# Exploring an antibody interface with SpoVG

The target is the septation protein SpoVG from an unclassified Bacillota bacterium, possibly a single domain of it: MELKLKSFTKVEKREDSKLRGYASVTIDDCFAVESIRLLEGVKGLYLGFPSREYVNKEGETVHKDTCHPVNPETRKQFEDLIFAEYNKSE

The starting binder is an antibody Fv: VH: EVQLVQSGAEVKKPGASVKVSCEASGYDFASWYMNWVRQATGQGPEWMGWMIAKYDDTGYAQKFQGRVTLTGDTSISTAYMELSSLRSEDTAVYYCARTYGNGTTTYAFYLYLWGRGTLVTVSS VL: DIVMTQSPSILSASVGDRVTITCRASQTISDNLAWYQQKPAEAPKLLIYKASNLLSGVPSRFSGSGSGTEFTLTISSLQPDDFGIYYCQQSFTEISNFGQGTKVEIK

Folding the sequences together gives this model.
């Protein structure tokens, strides 16, 4: 499986936000995943994949991923690609 | 029903470690932040840290940095809090608490669902 | 660390009274504040999140207000079930902490 970075948009770092950017990735030149969030936790960078949200009967906002890696190897491919792009933009 | 079930009370000697478990049910354990809070008798709650298994990420209060380890096992939907080098002042009730909602890009740790607490007593 | 200071430490009031508890942050936390009620031998119970949002199932006599560094919890007409200790909690960054608490005693 071949991943290519389609786009990356850097977001200004804010004290109360984990968000660092947005990425779009193509898979095998025939499928695109849009709006992947680049996030920075305390232990480092990670990715938020596209999700739907709804409000449950307790009033909680609940997020469910709709397009995401299902194994560690594939997750690492996305991370390696997107983290490398983010680290270039000093 | 959404529940957090904590392991039973523990008695430890100074210098030992304790590992408290918190088994979650009724929701997608890996996708939600889990926090740990302790409370000594007659004192206010003391926030210890958070963990989210989906991202294998944690954050710790400065006071506990280096002594506390928060982990999770997604196969059994269980969070763990391990506190090492125990002292008598670590005697407290230890709570696991899940956040209100599982968004977002922010650290909004409003603690909605609480375990019943685990008493850890440290005495010689 | 952001220090959360509550006042008063102890508040005695009669049933039906309007009660106000104050929480002060040592630096701005915007509206990232929660209020909890704790009864003896129980875990804290979340009442209000994001300074003013009342959780479903919490009586409407509870309300919260404030932003920045000054926050209040108000009980419009105190009921016997409202005794206990009230805590504020900031959640502005990846680090959280609680105020020291306000004990509400009913005469």
């Amino acid at each position: 499986m071949e991943l290519k970075l389609k786009s990356f948009t850097k977001v200004e770092k804010r004290e109360d936000s984990k968000l660092r950017g947005y990425a779009s990735v193509t898979i095998d030149d025939c499928f695109a995943v849009e709006s992947i969030r680049l996030l920075e936790g305390v232990k480092g960078l990670y990715l938020g994949f596209p999700s739907r949200e709804y409000v449950n009967k307790e009033g909680e906002t609940v997020h469910k991923d709709t397009c995401h890696p299902v194994n560690p190897e594939t997750r690492k491919q996305f991370e390696d690609l997107i983290f490398a792009e983010y680290n270039k933009s000093e | 029903e959404v529940q957090l079930v904590q392991s039973g009370a523990e008695v430890k000697k100074p210098g030992a470690s304790v590992k408290v478990s918190c088994e979650a049910s009724g929701y997608d354990f890996a996708s939600w932040y889990m926090n740990w809070v302790r409370q000594a008798t007659g004192q206010g709650p003391e926030w210890m840290g958070w963990m989210i298994a989906k991202y294998d990420d944690t954050g710790y209060a400065q006071k506990f940095q280096g002594r506390v380890t928060l982990t999770g096992d997604t196969s059994i939907s269980t969070a763990y809090m391990e506190l090492s080098s125990l002292r008598s002042e670590d005697t407290a009730v230890y709570y696991c608490a899940r956040t209100y909602g599982n968004g977002t890009t922010t650290y909004a740790f409003y603690l909605y669902l609480w375990g019943r607490g685990t008493l850890v007593t440290v005495s010689s | 660390d952001i220090v959360m200071t509550q006042s008063p430490s102890i508040l005695s009031a009669s049933v039906g009274d309007r009660v106000t508890i104050t929480c002060r942050a040592s630096q701005t936390i915007s509206d990232n504040l929660a209020w909890y009620q704790q009864k003896p031998a129980e875990a804290p119970k979340l009442l209000i999140y994001k300074a003013s949002n009342l959780l479903s199932g919490v009586p409407s006599r509870f309300s919260g207000s404030g932003s920045g560094t000054e926050f209040t919890l108000t009980i419009s007409s105190l009921q016997p079930d409202d005794f206990g200790i009230y805590y504020c909690q900031q959640s502005f960054t990846e680090i959280s902490n609680f105020g020291q608490g306000t004990k509400v005693e009913i005469k």

The site combines strands with two loops, one around Lys18 and one running from Gly41 to Lys43. CDR-H3 reaches both Lys18 and the stretch from Glu58 to His63, which is mostly strand. CDR-H2 covers Val42, Lys43, Tyr46 and Asp65, while CDR-L3 meets Glu15 and Val42.

Binder residues and mutations carry H: or L: for the heavy or light chain, and residues without a prefix are the target's. Numbering is sequential along each chain, not by an antibody scheme. Each mutant is built on and compared with the parent, meaning the best design so far. All structures and outcomes are computed, reflecting a model's prediction of binding and no measurement.

## Contacts with the two target loops

H:T105L replaces a CDR-H3 threonine whose backbone hydrogen bonds to the backbone of Lys18. The mutant ranks worse, and the model cannot place it confidently. Leucine has the same backbone groups, so the cause may be its greater bulk or the loss of threonine's hydroxyl.

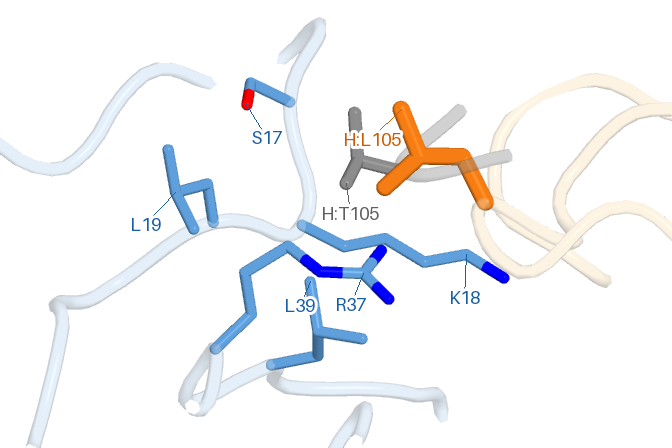
H:T105L near target Lys18, Leu19, Arg37 and Leu39, with the old side chain in gray, the new one in orange and target residues in blue. In every panel, a dashed line is a polar contact in that particular model; the text goes by what most predictions agree on, which may be fewer bonds.

In CDR-H2, H:T58I changes a threonine that only grazes Val42 and Lys43. This also ranks worse than the parent, with no dependable pose. A purely hydrophobic side chain may be a poor neighbor for the charged tip of Lys43.

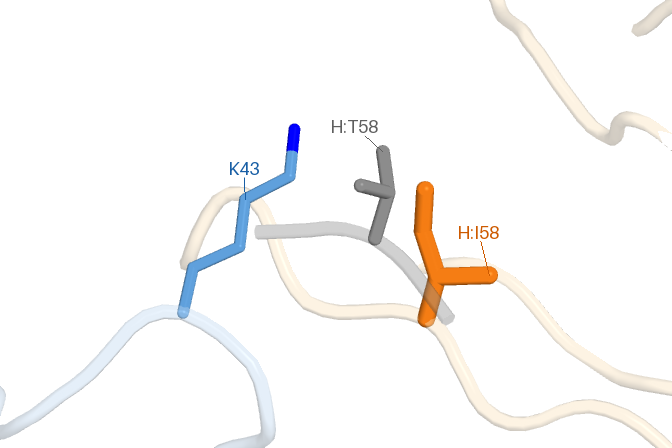
H:T58I beside target Lys43.

L:F92V alters the CDR-L3 phenylalanine that lies against Glu15. The design ranks far worse, and its position on the target becomes uncertain. Valine may be too short to cover the surface that the ring does.

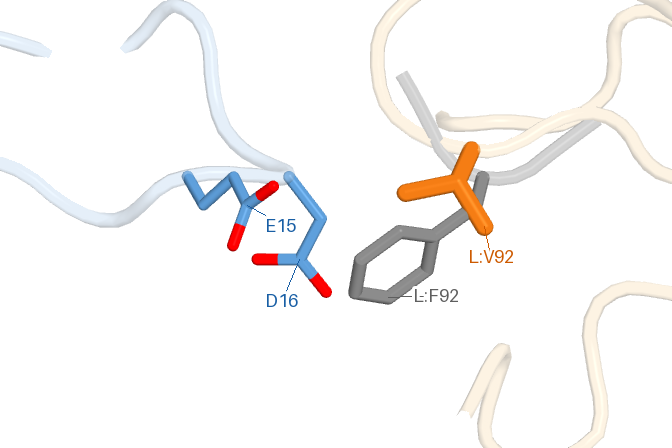
L:F92V overlaid on the parent's pose, with target Glu15 and Asp16.

## CDR-H3 between Glu60 and Lys18

H:Tyr100 rests on Glu58, Gly59 and Glu60 and hydrogen bonds to the backbone of the first two. With H:Y100R, the mutant ranks far better and becomes the parent.

The arginine keeps the bond to Gly59 and the packing on Glu60. Elsewhere H:Asp57 gains contact with Val42, while H:Asn102 and H:Tyr107 lose hydrogen bonds to the backbones of Thr61 and Glu40. The contacts alone do not explain so large a gain. A positive charge near two glutamates is a plausible reason, although no new salt bridge appears.

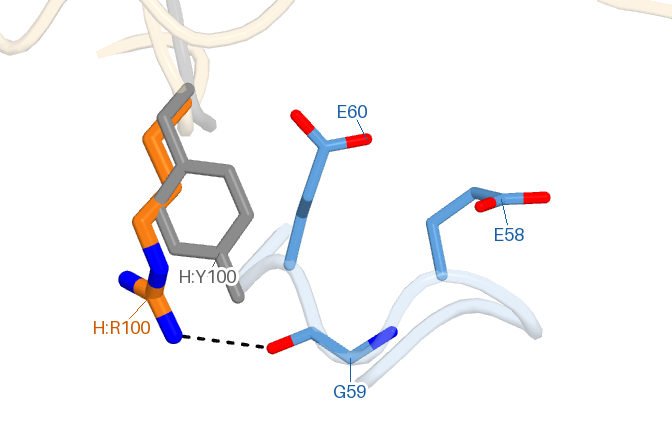
H:Y100R next to target Glu58, Gly59 and Glu60.

H:T99N + H:Y107D changes a threonine that brushes Glu60 and a tyrosine that leans on Lys18. The pair ranks far worse and gives no reliable complex. Aspartate might seem a natural partner for lysine, but it lacks the ring's broad packing surface. Either mutation could be responsible.

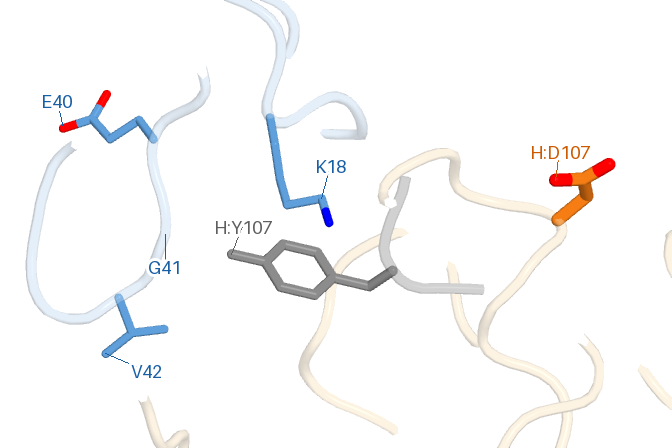
H:Y107D overlaid on the parent's pose, with target Lys18, Glu40, Gly41 and Val42.

## CDR-H2 and neighboring loops around Lys43 and Lys18

H:D57M replaces an aspartate that nestles against Gly41, Val42 and Lys43, hydrogen bonding to the backbone of the latter two. The result ranks far worse, without a trustworthy pose. A short carboxylate is well suited to accepting hydrogen bonds from a loop's backbone amides, and a long, nonpolar methionine probably cannot stand in for it.

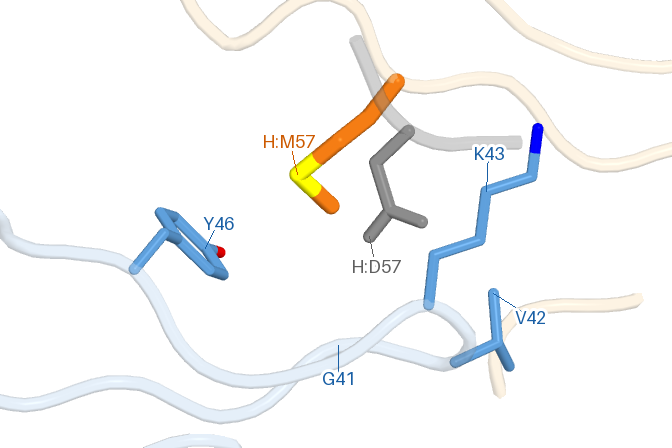
H:D57M beside target Gly41, Val42, Lys43 and Tyr46.

H:D57W + H:T105Q changes that same aspartate along with the threonine that pairs with the Lys18 backbone and, in this parent, touches Leu19 and Leu39. Again the mutant ranks far worse, and the model finds no convincing arrangement. Both positions have already fared poorly with larger residues, but this pair cannot show how the cost is divided.

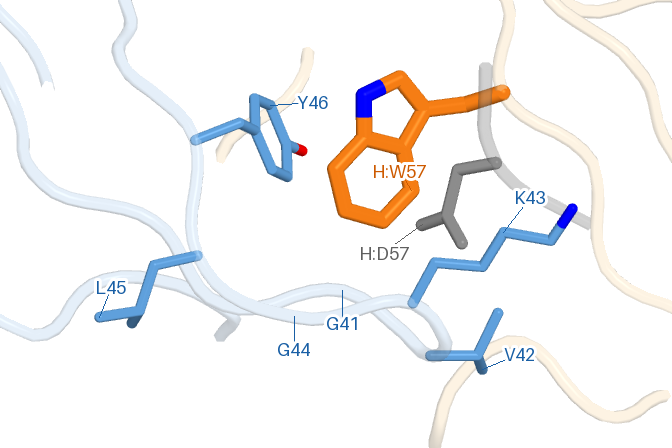
H:D57W with the target segment from Gly41 to Tyr46.

H:Y33F + H:D56N removes the CDR-H1 hydroxyl that hydrogen bonds to Lys18 and neutralizes an aspartate just within reach of Lys43. Although both mutations nearly preserve shape, the design ranks far worse and cannot be placed with confidence. Each weakens a polar group near a target lysine, which may matter, but their effects are not separated.

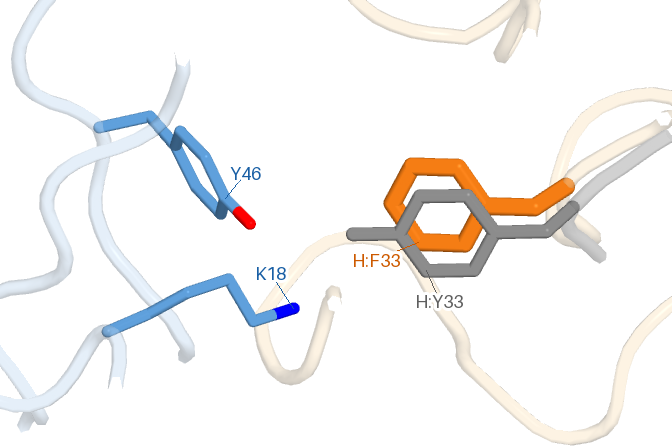
H:Y33F overlaid on the parent's pose, with target Lys18 and Tyr46.

H:T105F puts an aromatic ring in place of the threonine beside Lys18, Leu19 and Leu39. It ranks worse. The backbone bond to Lys18 and the contact with Leu19 survive, but the side chain now lies on Arg37 instead of Leu39. Together with the leucine result, this suggests that a small polar residue fits here better than a large hydrophobic one.

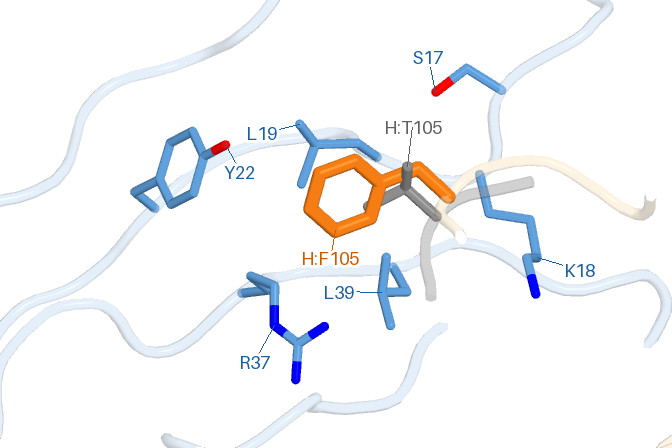
H:T105F among target Lys18, Leu19, Arg37 and Leu39.

H:Y33I replaces the tyrosine that hydrogen bonds to Lys18, this time as a single mutation. The mutant ranks about level with the parent and is not carried forward.

Isoleucine makes no lasting target contact. Meanwhile H:Asp56 forms a salt bridge with Lys43, H:Asn102 regains its backbone bond with Thr61, and H:Asp57 stops packing on Lys43. The tyrosine's hydrogen bond therefore looks dispensable, or at least replaceable. That casts some suspicion on H:D56N in the earlier pair, though phenylalanine and isoleucine need not behave alike.

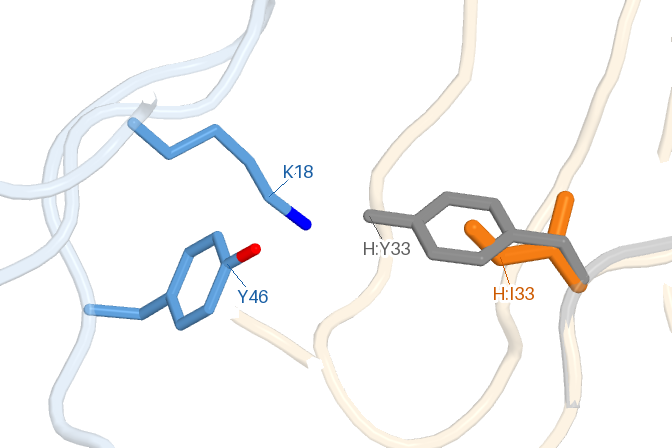
H:Y33I near target Lys18 and Tyr46.

## The strand from Glu60 to His63

At the base of CDR-H3, H:Arg98 forms a salt bridge with Glu60. H:R98Y ranks far worse, leaving the binding mode unresolved. Tyrosine offers size and a hydroxyl, but no positive charge to match the glutamate.

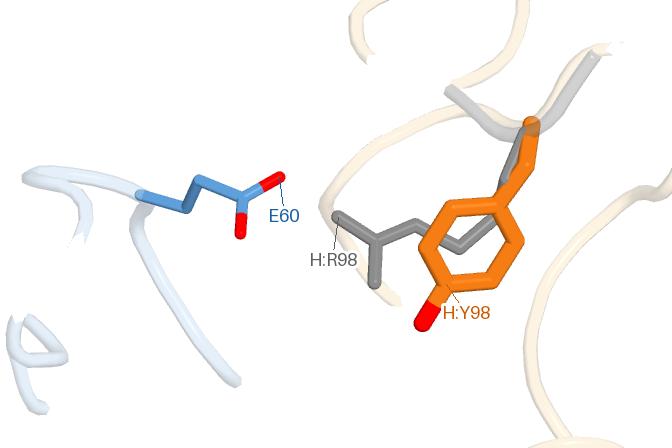
H:R98Y overlaid on the parent's pose, with target Glu60.

H:R98V exchanges the same salt-bridging arginine for a small hydrophobic residue. This mutant too ranks far worse and has no dependable pose. A large replacement and a small one share the outcome, which points to the lost charge pair as the likely cause, though arginine may also help shape the loop.

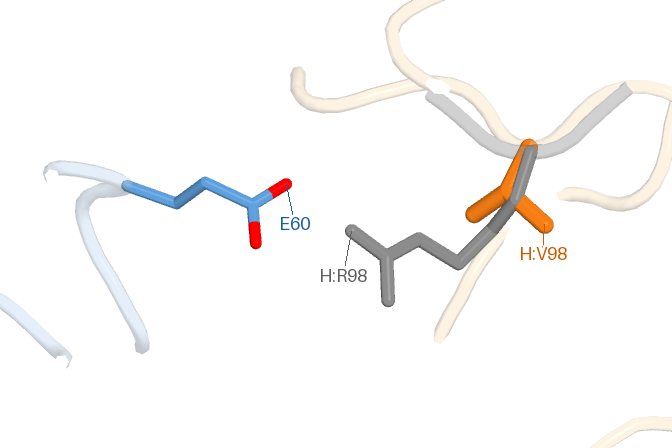
H:R98V overlaid on the parent's pose, with target Glu60.

H:Asn102 sits against Val62 and His63 and hydrogen bonds to the His63 backbone. Changing it with H:N102D gives a design that ranks far worse, with an uncertain placement. Aspartate has almost the same shape, but its side chain cannot donate a hydrogen bond and brings negative charge to an already acidic region. Either difference could matter.

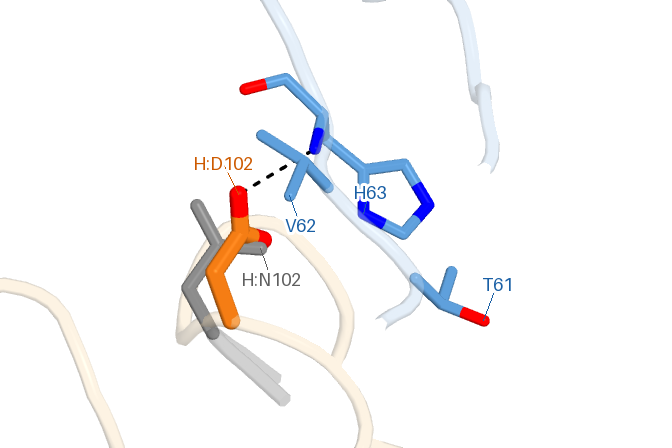
H:N102D beside target Thr61, Val62 and His63.

H:N102F instead gives this contact with Val62 and His63 a bulky nonpolar ring. It also ranks far worse, and no credible complex emerges. Both replacements lack the side-chain amide, so the position seems to need a compact, neutral group that can hydrogen bond to the strand.

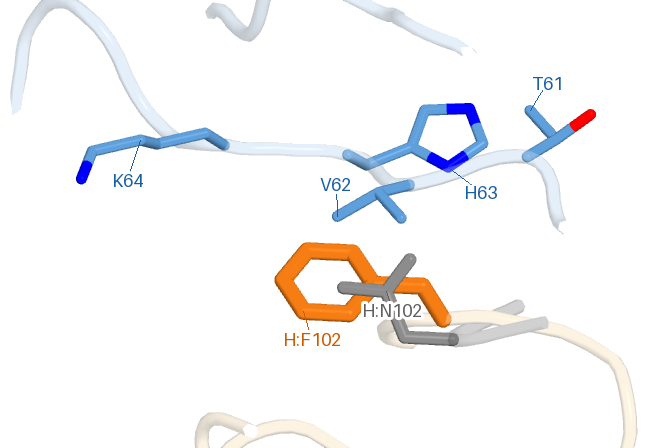
H:N102F overlaid on the parent's pose, with the target segment from Thr61 to Lys64.

## The CDR-H3 tip near Leu39

H:T104I changes a threonine that touches His63 and hydrogen bonds to Lys18 through its own backbone. The mutant ranks better and takes over as the parent.

Isoleucine retains the bond to Lys18 and packs against Leu39 instead of His63. H:Thr105 gains a hydrogen bond to Arg37, and H:Asp56 forms a salt bridge with Lys43 as H:Asp57 loses its packing there. The likely benefit is that isoleucine keeps threonine's branched shape while offering Leu39 a hydrophobic partner. Hydrophobic replacements rank worse just one residue along, so the preference is very local.

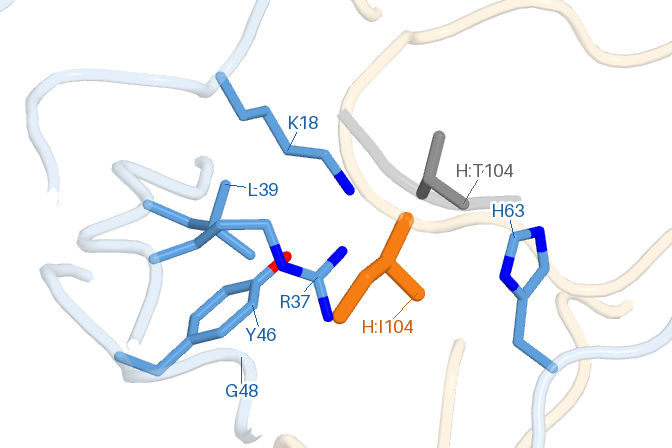
H:T104I among target Lys18, Leu39, Tyr46 and His63.

## The rim at Lys43, Glu15 and Asp16

H:T58E + L:N32Y changes two residues with only marginal contacts, the CDR-H2 threonine near Val42 and Lys43 and a CDR-L1 asparagine near Asp16. Together they rank better, and both pass into the new parent.

H:Glu58 lies along Lys43 and forms a salt bridge with it. L:Tyr32 both packs on Asp16 and hydrogen bonds to it, and H:Asn102 recovers its backbone bond with Thr61. Each longer side chain plausibly turns a near miss into a useful contact, but neither can be credited alone. Glutamate's match to the lysine would also fit the poorer showing of isoleucine at H:58.

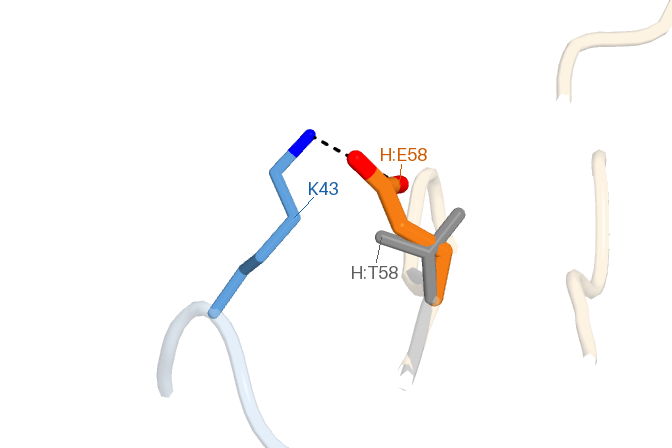
H:T58E beside target Lys43.

L:F92I replaces the phenylalanine that now covers both Glu15 and Asp16. The ranking is essentially unchanged, so the parent stays. Isoleucine holds on to Asp16 alone, while H:Arg100 gains packing on Glu60 and the H:Gly101 backbone gains a hydrogen bond to it.

A ring is apparently not required here. Isoleucine may supply enough bulk where valine does not, but valine was tried in the starting design, without L:Tyr32 or the heavy-chain mutations, so the comparison is loose.

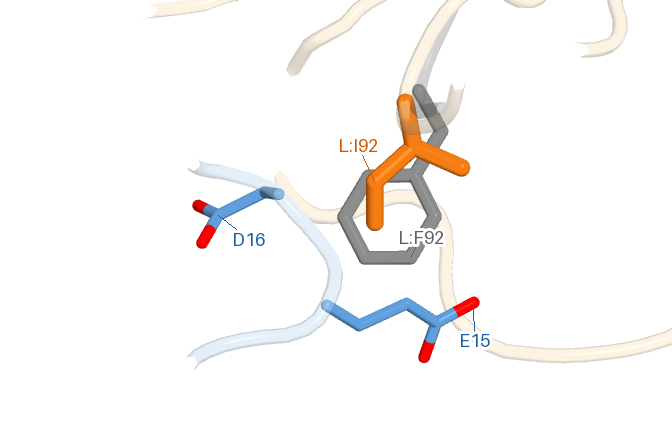
L:F92I next to target Glu15 and Asp16.

L:F92Y adds a hydroxyl to the same ring over Glu15 and Asp16. It ranks about the same as the parent and is not kept. Both packing contacts remain and no hydrogen bond is added, suggesting that this position mainly supplies surface.

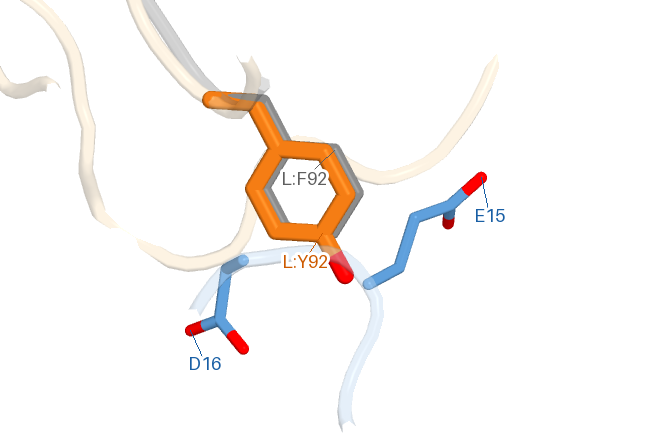
L:F92Y next to target Glu15 and Asp16.

## What SpoVG wants from a binder

The best design carries H:T58E + H:Y100R + H:T104I + L:N32Y. It ranks far better than the start, and its predicted interface is confident.

Its sequence is: VH: EVQLVQSGAEVKKPGASVKVSCEASGYDFASWYMNWVRQATGQGPEWMGWMIAKYDDEGYAQKFQGRVTLTGDTSISTAYMELSSLRSEDTAVYYCARTRGNGITTYAFYLYLWGRGTLVTVSS VL: DIVMTQSPSILSASVGDRVTITCRASQTISDYLAWYQQKPAEAPKLLIYKASNLLSGVPSRFSGSGSGTEFTLTISSLQPDDFGIYYCQQSFTEISNFGQGTKVEIK

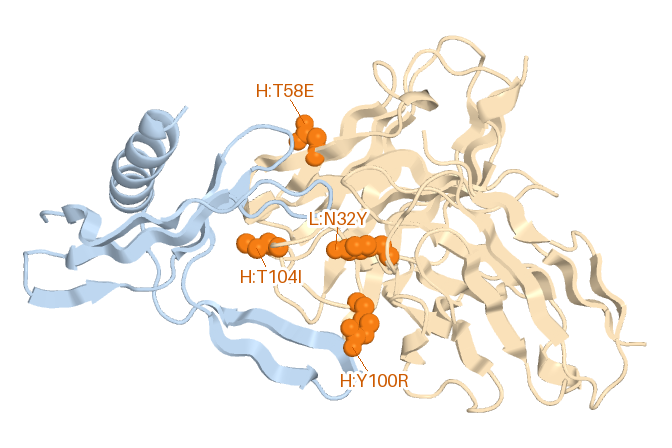
The whole final complex, with the target in pale blue, the binder in pale orange and side chains that differ from the start as orange spheres.

The predictions favor matching charge to each patch. Around Glu58 and Glu60, they favor arginine at both H:98, which makes the salt bridge, and H:100, which brings the largest gain. Around Lys43, they favor acidic residues: H:Asp57 holds the loop's backbone, while H:Asp56 and H:Glu58 pair with the lysine, though the separate value of those two is untested.

Along CDR-H3, the model prefers a neutral amide at H:102 against the His63 backbone, a branched hydrophobic residue at H:104 against Leu39, and a small polar threonine at H:105 near Arg37. The backbones of H:104 and H:105 hold Lys18, and the ring of H:Tyr107 is probably worth keeping beside it.

At Glu15 and Asp16, the predictions accept phenylalanine, tyrosine or isoleucine at L:92, and favor tyrosine at L:32 as tested together with H:Glu58. H:33 can give up its hydrogen bond, at least when it becomes isoleucine.

They disfavor removing the charge at H:98 or H:57, placing an acid or a ring at H:102, and putting large hydrophobic residues at H:105. Isoleucine at H:58 and valine at L:92 also fare poorly in the starting design, so added hydrophobicity is best reserved for a spot with a clear nonpolar partner, as H:104 has in Leu39.